The target is the crossover junction endodeoxyribonuclease RusA, from Planctomycetota.

Target sequence: MLLVEVPHPPSINHYWRRVGPRTLISKGGREFRRDVCRLLRDMEVRPITGPLSVDVLIHPPDRRRRDIDNVLKALLDALQHGGAYEDDNQIVDLSIHKRCPIKGGKAIVRIEETDGRLCPQLSPRK

Starting binder sequence: QEKEKEEKKKLAKILIKWVIKKVKKSPGESLSSQVKEAKEIVKREFKKAGASPKLMKKVIKLLKKYIKLQKEMEKALQ

Structure prediction before any mutation:
């Protein structure tokens, strides 16, 4: 099980930027990914293998209207890059919850191994 | 010296994971009650391992933070 508090993820619209024909990670995207990677490295996180259950709690930085899922791609990308798991296709259960704004914003992420009981053919050890 | 630090870090991680599982198992308990129980467990286990008071205080601070995060997550999931 992994439980971590991270900075508020950038929305997907601000995670990537276009520079001519290329799509690059934005400055804010690089800072977020670096912060997440540092947190996971300091916790000495090793990739969790097998099926995963992921729960996300978002406290936005302000009351601006935001689609709840806009932060998911940046968050899941950063967690994978930081070594929480090898591939986000391991995620079989995902929840996201938006709560009251907090100055600066934050996200709380919980990642747990699951045995995939809902789909017996997806054995984590096979 | 460095080996001792690494062993105490591993003990702290194991205790943090164990306490978080206990908080998850007992969602009806108050934050202060769970923190009190966690402090007693850490004091007992770190005394057995001969850990310094400085390390013990640091681990208790981290445990309080993690219990708070777990309570906040469980409340959101209700």
């Amino acid at each position: 099980m992994l439980l971590v508090e991270v900075p508020h993820p950038p929305s997907i619209n601000h995670y990537w930027r276009r520079v001519g024909p290329r799509t690059l990670i934005s400055k804010g995207g690089r800072e977020f990914r670096r912060d997440v990677c540092r947190l996971l490295r300091d916790m000495e996180v090793r990739p969790i293998t097998g099926p995963l259950s992921v729960d996300v709690l978002i406290h936005p930085p302000d009351r601006r209207r935001r689609d709840i899922d806009n932060v998911l791609k940046a968050l899941l990308d950063a967690l994978q890059h930081g070594g929480a798991y090898e591939d986000d296709n391991q995620i079989v259960d995902l929840s996201i919850h938006k709560r009251c704004p907090i100055k600066g914003g934050k996200a709380i992420v919980r990642i747990e191994e699951t045995d995939g009981r809902l789909c017996p053919q997806l054995s984590p050890r096979k | 010296q460095e080996k001792e630090k690494e062993e105490k870090k591993k003990l702290a991680k194991i205790l943090i994971k164990w306490v978080i599982k206990k908080v998850k198992k007992s969602p009806g308990e108050s934050l202060s009650s769970q923190v009190k129980e966690a402090k007693e467990i850490v004091k007992r286990e770190f005394k057995k391992a001969g850990a310094s008071p400085k390390l013990m205080k640091k681990v208790i601070k981290l445990l309080k933070k993690y219990i708070k995060l777990q309570k906040e997550m469980e409340k959101a999931l209700q």

Every structure and binding outcome here is a computed prediction, not a measurement.

## Variant 1: L77->F

Q: What does L77->F, at the end of the binder's helix 3, do?

A: Predicted binding is weaker. Leucine rests against target D55 and H97. The larger ring may fit poorly there, but the variant cannot be placed reliably on the target.

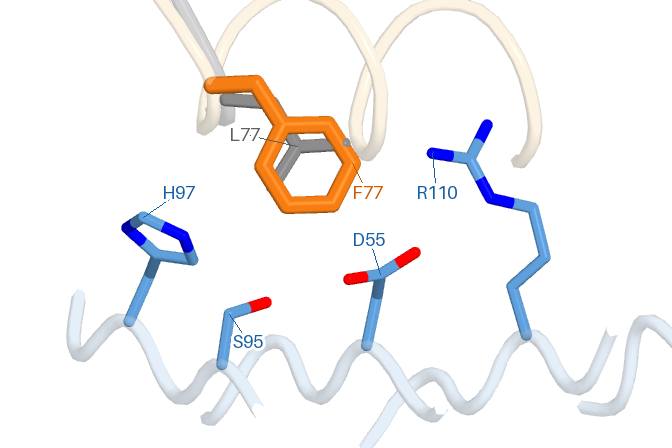
L77->F beside target D55, H97 and R110, with the old side chain gray, the new one orange and target residues blue. In every panel, a dashed line is a polar contact in that particular model; the description keeps to bonds found in a majority of the models.

## Variant 2: M73->F

Q: How does the starting binder fare with M73->F, one turn earlier?

A: It is predicted to bind worse. Methionine lies across target strand residues D55, L57, I108 and R110. The variant's placement is uncertain, so the ring's contacts are unknown.

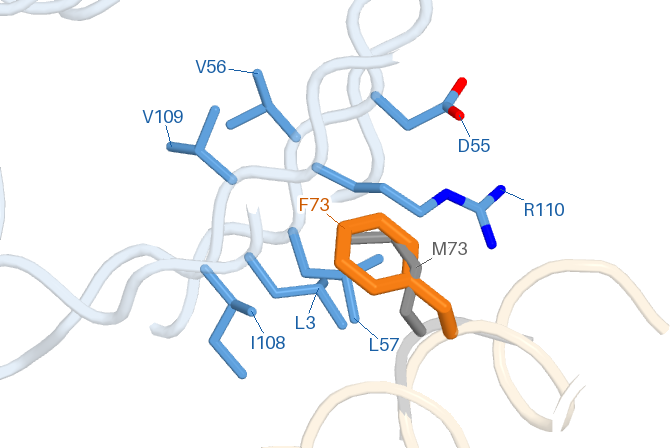
M73->F among target L3, D55, L57, I108 and R110.

## Variant 3: A76->P

Q: What follows from A76->P in helix 3?

A: Predicted affinity decreases. Alanine touches target L57 and H97 and makes a backbone hydrogen bond to target R99. Proline may distort the helix end, though there is no dependable complex to confirm this.

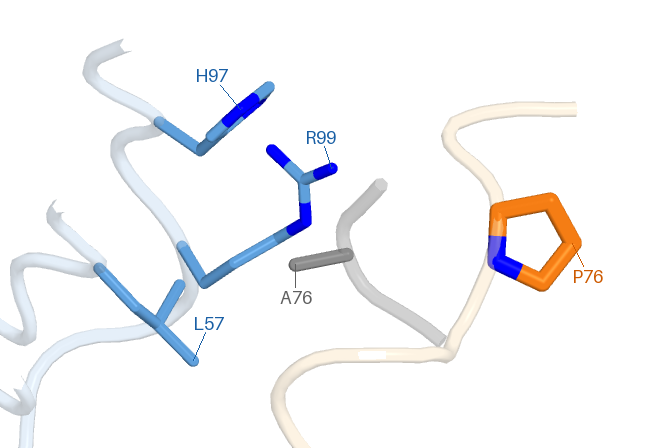
A76->P, overlaid on the earlier design's pose, near target L57, H97 and R99.

## Variant 4: K13->N

Q: Does K13->N in helix 1 make a difference?

A: Predicted binding is about the same. Lysine forms a salt bridge with target E44, whereas neutral asparagine only grazes target M43. That bridge therefore seems dispensable.

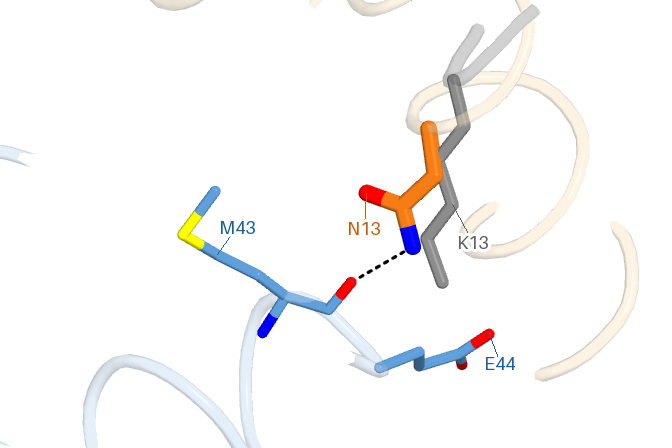
K13->N near target M43 and E44.

## Variant 5: Y66->K

Q: What about Y66->K in helix 3?

A: Predicted affinity hardly moves, and the starting binder remains the running best. Tyrosine leans on target L3, while lysine hydrogen-bonds to that residue's backbone. One interaction may compensate for the other.

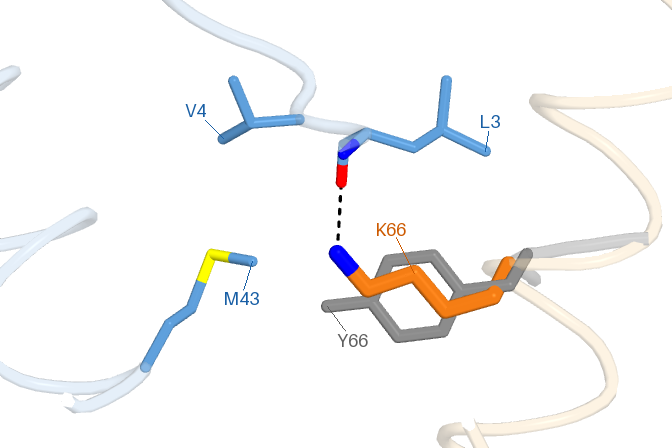
Y66->K beside target L3, V4 and M43.

## Variant 6: K8->F

Q: What happens with K8->F in helix 1?

A: Predicted binding is stronger, making this the running best. Neither side chain contacts the target consistently, but binder Q70 gains a hydrogen bond to target R110. The effect is presumably indirect, perhaps through how the helices settle.

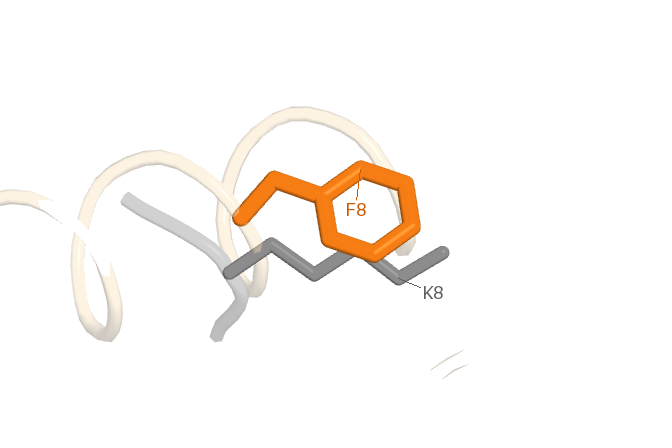
K8->F, with no target residue close enough to draw.

## Variant 7: M73->F + L77->F

Q: With F8 in place, what does M73->F + L77->F do?

A: This variant is a far poorer predicted binder. In the running best, M73 meets target D55, I108 and R110, and binder L77 meets target D55 and H97. Two neighboring rings may crowd this patch, but no reliable arrangement emerges.

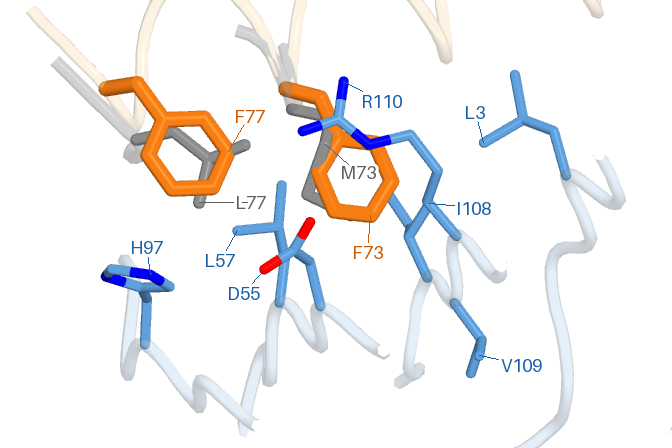
M73->F + L77->F among target D55, L57, H97, I108 and R110.

## Variant 8: L77->F

Q: And L77->F alone on the same running best?

A: Predicted affinity decreases. The ring keeps leucine's contacts with target D55 and H97 and adds target R110. Binder M73 also reaches target L57, and binder K24 is no longer near the like-charged target R110. These seemingly helpful shifts do not explain the loss.

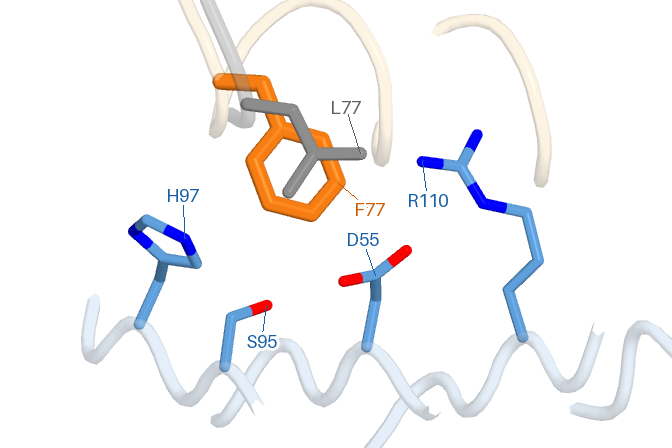
L77->F beside target D55, S95, H97 and R110.

## Variant 9: K9->L + K13->D + M73->F

Q: How does K9->L + K13->D + M73->F, spanning helices 1 and 3, turn out?

A: It is predicted to bind better, and all three changes are carried forward. Binder F73 retains methionine's contacts with target D55, I108 and R110 and spreads onto L3, V56, L57 and V109, hydrophobic residues that should suit a ring.

Both replaced lysines had salt bridges with target E44; binder L9 now only brushes it, and binder D13 grazes target M1. Binder K5 and K58 engage E44 instead, and binder K17 pairs with target E113. Meanwhile, binder I20 loses target L3, and binder E72 loses target L57 and H59.

No single change can take the credit. Since M73->F alone weakens the starting binder's predicted binding, its value probably depends on the surrounding sequence.

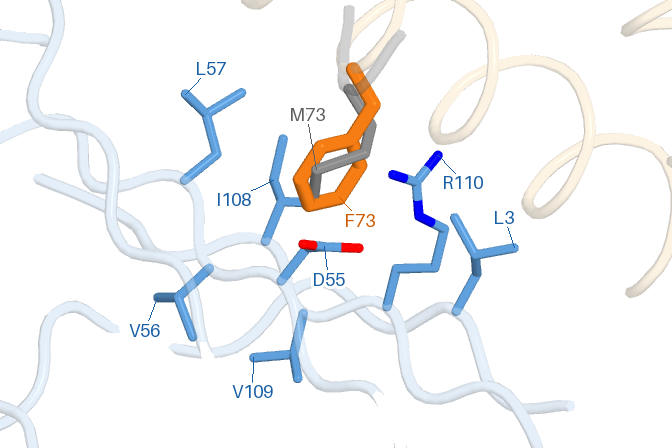
M73->F among target L3, V56, L57, I108 and V109.

## Variant 10: A76->L

Q: What is the effect of A76->L, near the end of helix 3?

A: Predicted binding is much weaker. Leucine preserves alanine's contact with target L57 and backbone hydrogen bond to target R99, but binder F73 loses target V56. The branched side chain may nudge the helix, though this hardly accounts for so large a drop.

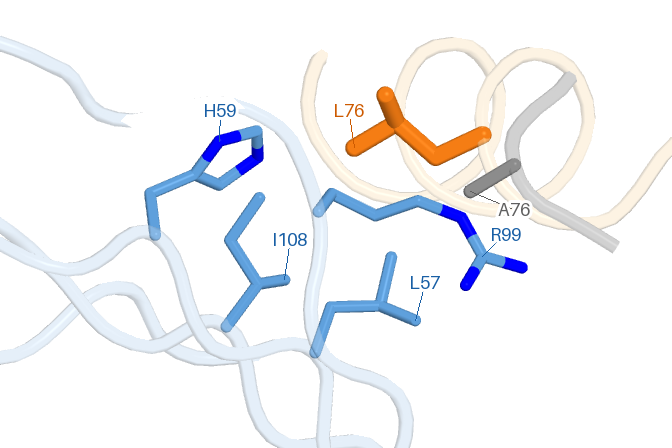
A76->L near target L57, H59, R99 and I108.

## Variant 11: I20->Y

Q: What comes of I20->Y in helix 1?

A: Predicted affinity decreases sharply. Tyrosine keeps isoleucine's contact with target M1 and adds a hydrogen bond to target E112. However, binder K17 loses target M1 and E113, and binder K5 loses its salt bridge with target E44. Accommodating the longer side chain may displace helix 1.

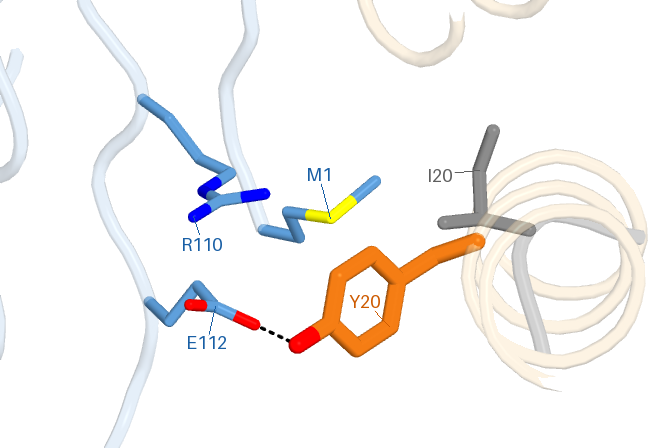
I20->Y beside target M1, R110 and E112.

## Variant 12: A76->E

Q: How does A76->E in helix 3 compare with the running best?

A: It gives a better predicted binder and is kept. Glutamate retains the contact with target L57 and the backbone hydrogen bond to target R99, adding packing and a salt bridge with that arginine. Binder E72 regains its hydrogen bond to target H59. Given leucine's result here, complementary charge is a likelier explanation than size.

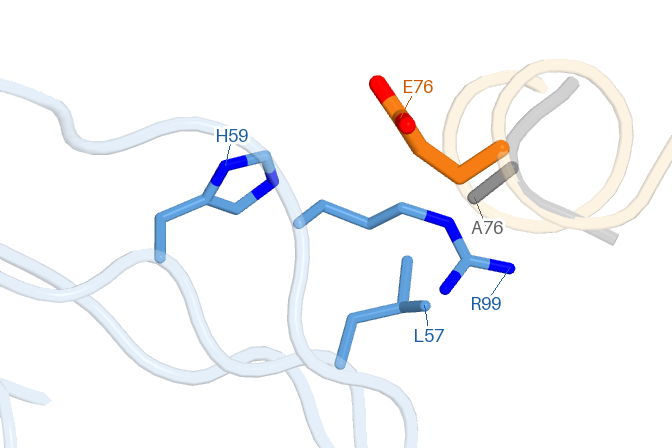
A76->E near target L57, H59 and R99.

## Variant 13: K5->R + L62->I

Q: What does K5->R + L62->I, in helices 1 and 3, bring?

A: Predicted affinity increases, and both changes join the running best. Arginine maintains lysine's salt bridge with target E44, and isoleucine sits against target M43 as leucine does. Binder Y66 loses a hydrogen bond to the backbone of target L3. The contacts do not explain the gain, and neither change is tested alone.

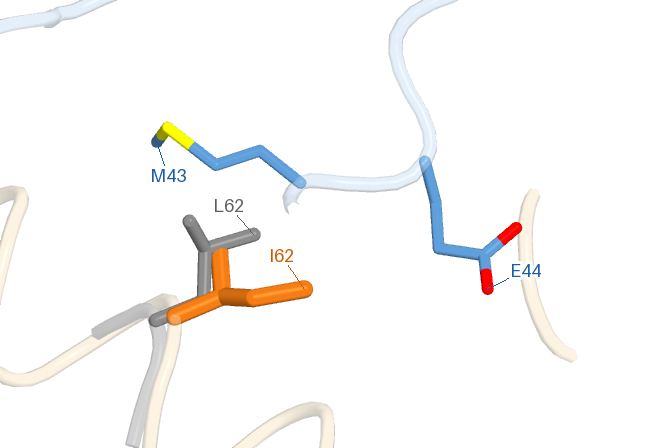
L62->I beside target M43 and E44.

## Variant 14: K39->R

Q: Does K39->R in helix 2 matter?

A: Predicted binding is essentially unchanged, so the change is not kept. Binder I16 picks up target M1, but neither lysine nor arginine at 39 holds a lasting contact with the target, and the charge stays the same.

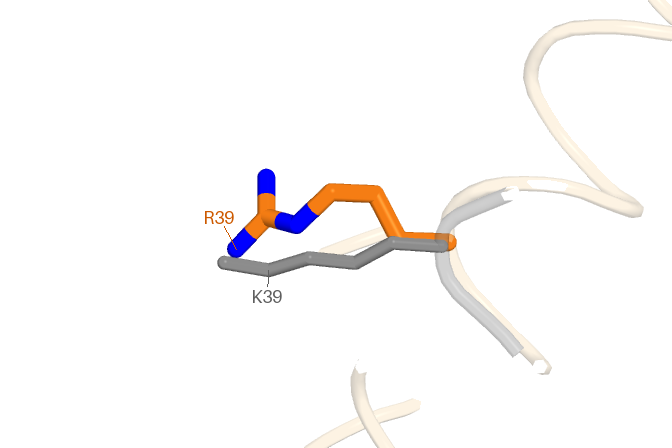
K39->R, with no target residue within drawing distance.

## Variant 15: S32->D + I67->V + L77->F

Q: What results from S32->D + I67->V + L77->F, across helices 2 and 3?

A: The variant is predicted to bind worse. Binder positions 32 and 67 have no stable target contact before or after. Phenylalanine at 77 touches target L57 and H97 like leucine, while binder F73 loses target V56. This variant alone cannot separate the three effects.

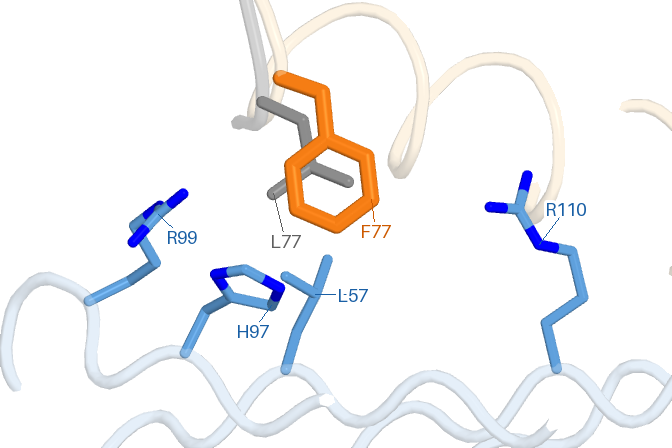
L77->F near target L57, H97, R99 and R110.

## Variant 16: L77->F

Q: What does L77->F do without those two companions?

A: Predicted binding is weaker than for the running best. Again the ring keeps target L57 and H97, and binder F73 loses target V56. This change is thus enough to cause a decline, possibly because the helix end accommodates leucine more easily than a broad ring.

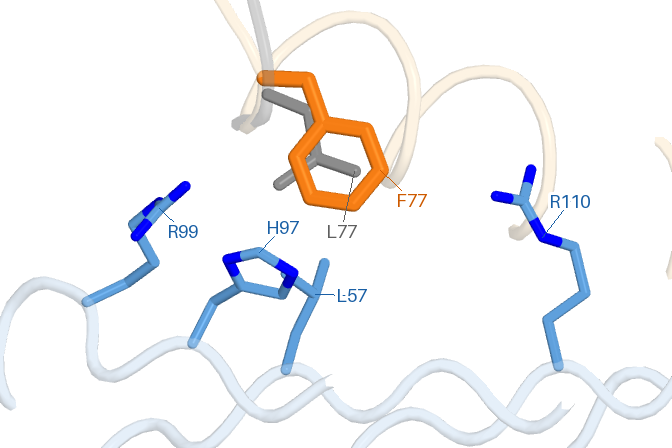
L77->F beside target L57, H97, R99 and R110.

## The final design

Variant 13 is the overall best and is predicted to bind far better than the start. It carries K5->R + K8->F + K9->L + K13->D + L62->I + M73->F + A76->E.

Final sequence: QEKEREEFLKLADILIKWVIKKVKKSPGESLSSQVKEAKEIVKREFKKAGASPKLMKKVIKILKKYIKLQKEFEKELQ

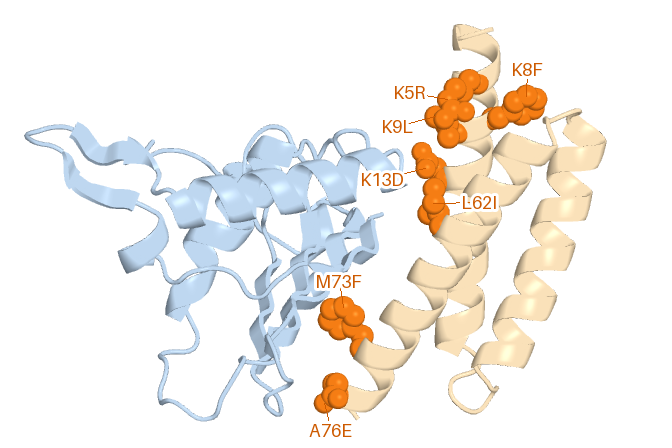
The final complex, with the target pale blue, the binder pale orange and side chains that differ from the start as orange spheres.

## What this target wants

The predictions favor a hydrophobic face on helix 3 lying across the target's strands. Binder Y66, L69, F73 and L77 together cover target L3, L57, H97 and I108, although the ring at 73 is favored only alongside other changes. At the edge of this patch, the preferred residue at binder 76 is glutamate, opposite target R99. Binder Q70 and E72 add polar links to target R110 and K106.

Positive side chains meet the target's acidic residues: binder R5 and K58 pair with target E44, binder K17 with target E113, and binder K24 with target E112. Binder I20 and I62 offer aliphatic surfaces to target M1 and M43, and binder F8 appears to help indirectly.

The predictions argue against phenylalanine at binder 77, proline or leucine at 76, and tyrosine at 20, even where the new side chain keeps or adds contacts.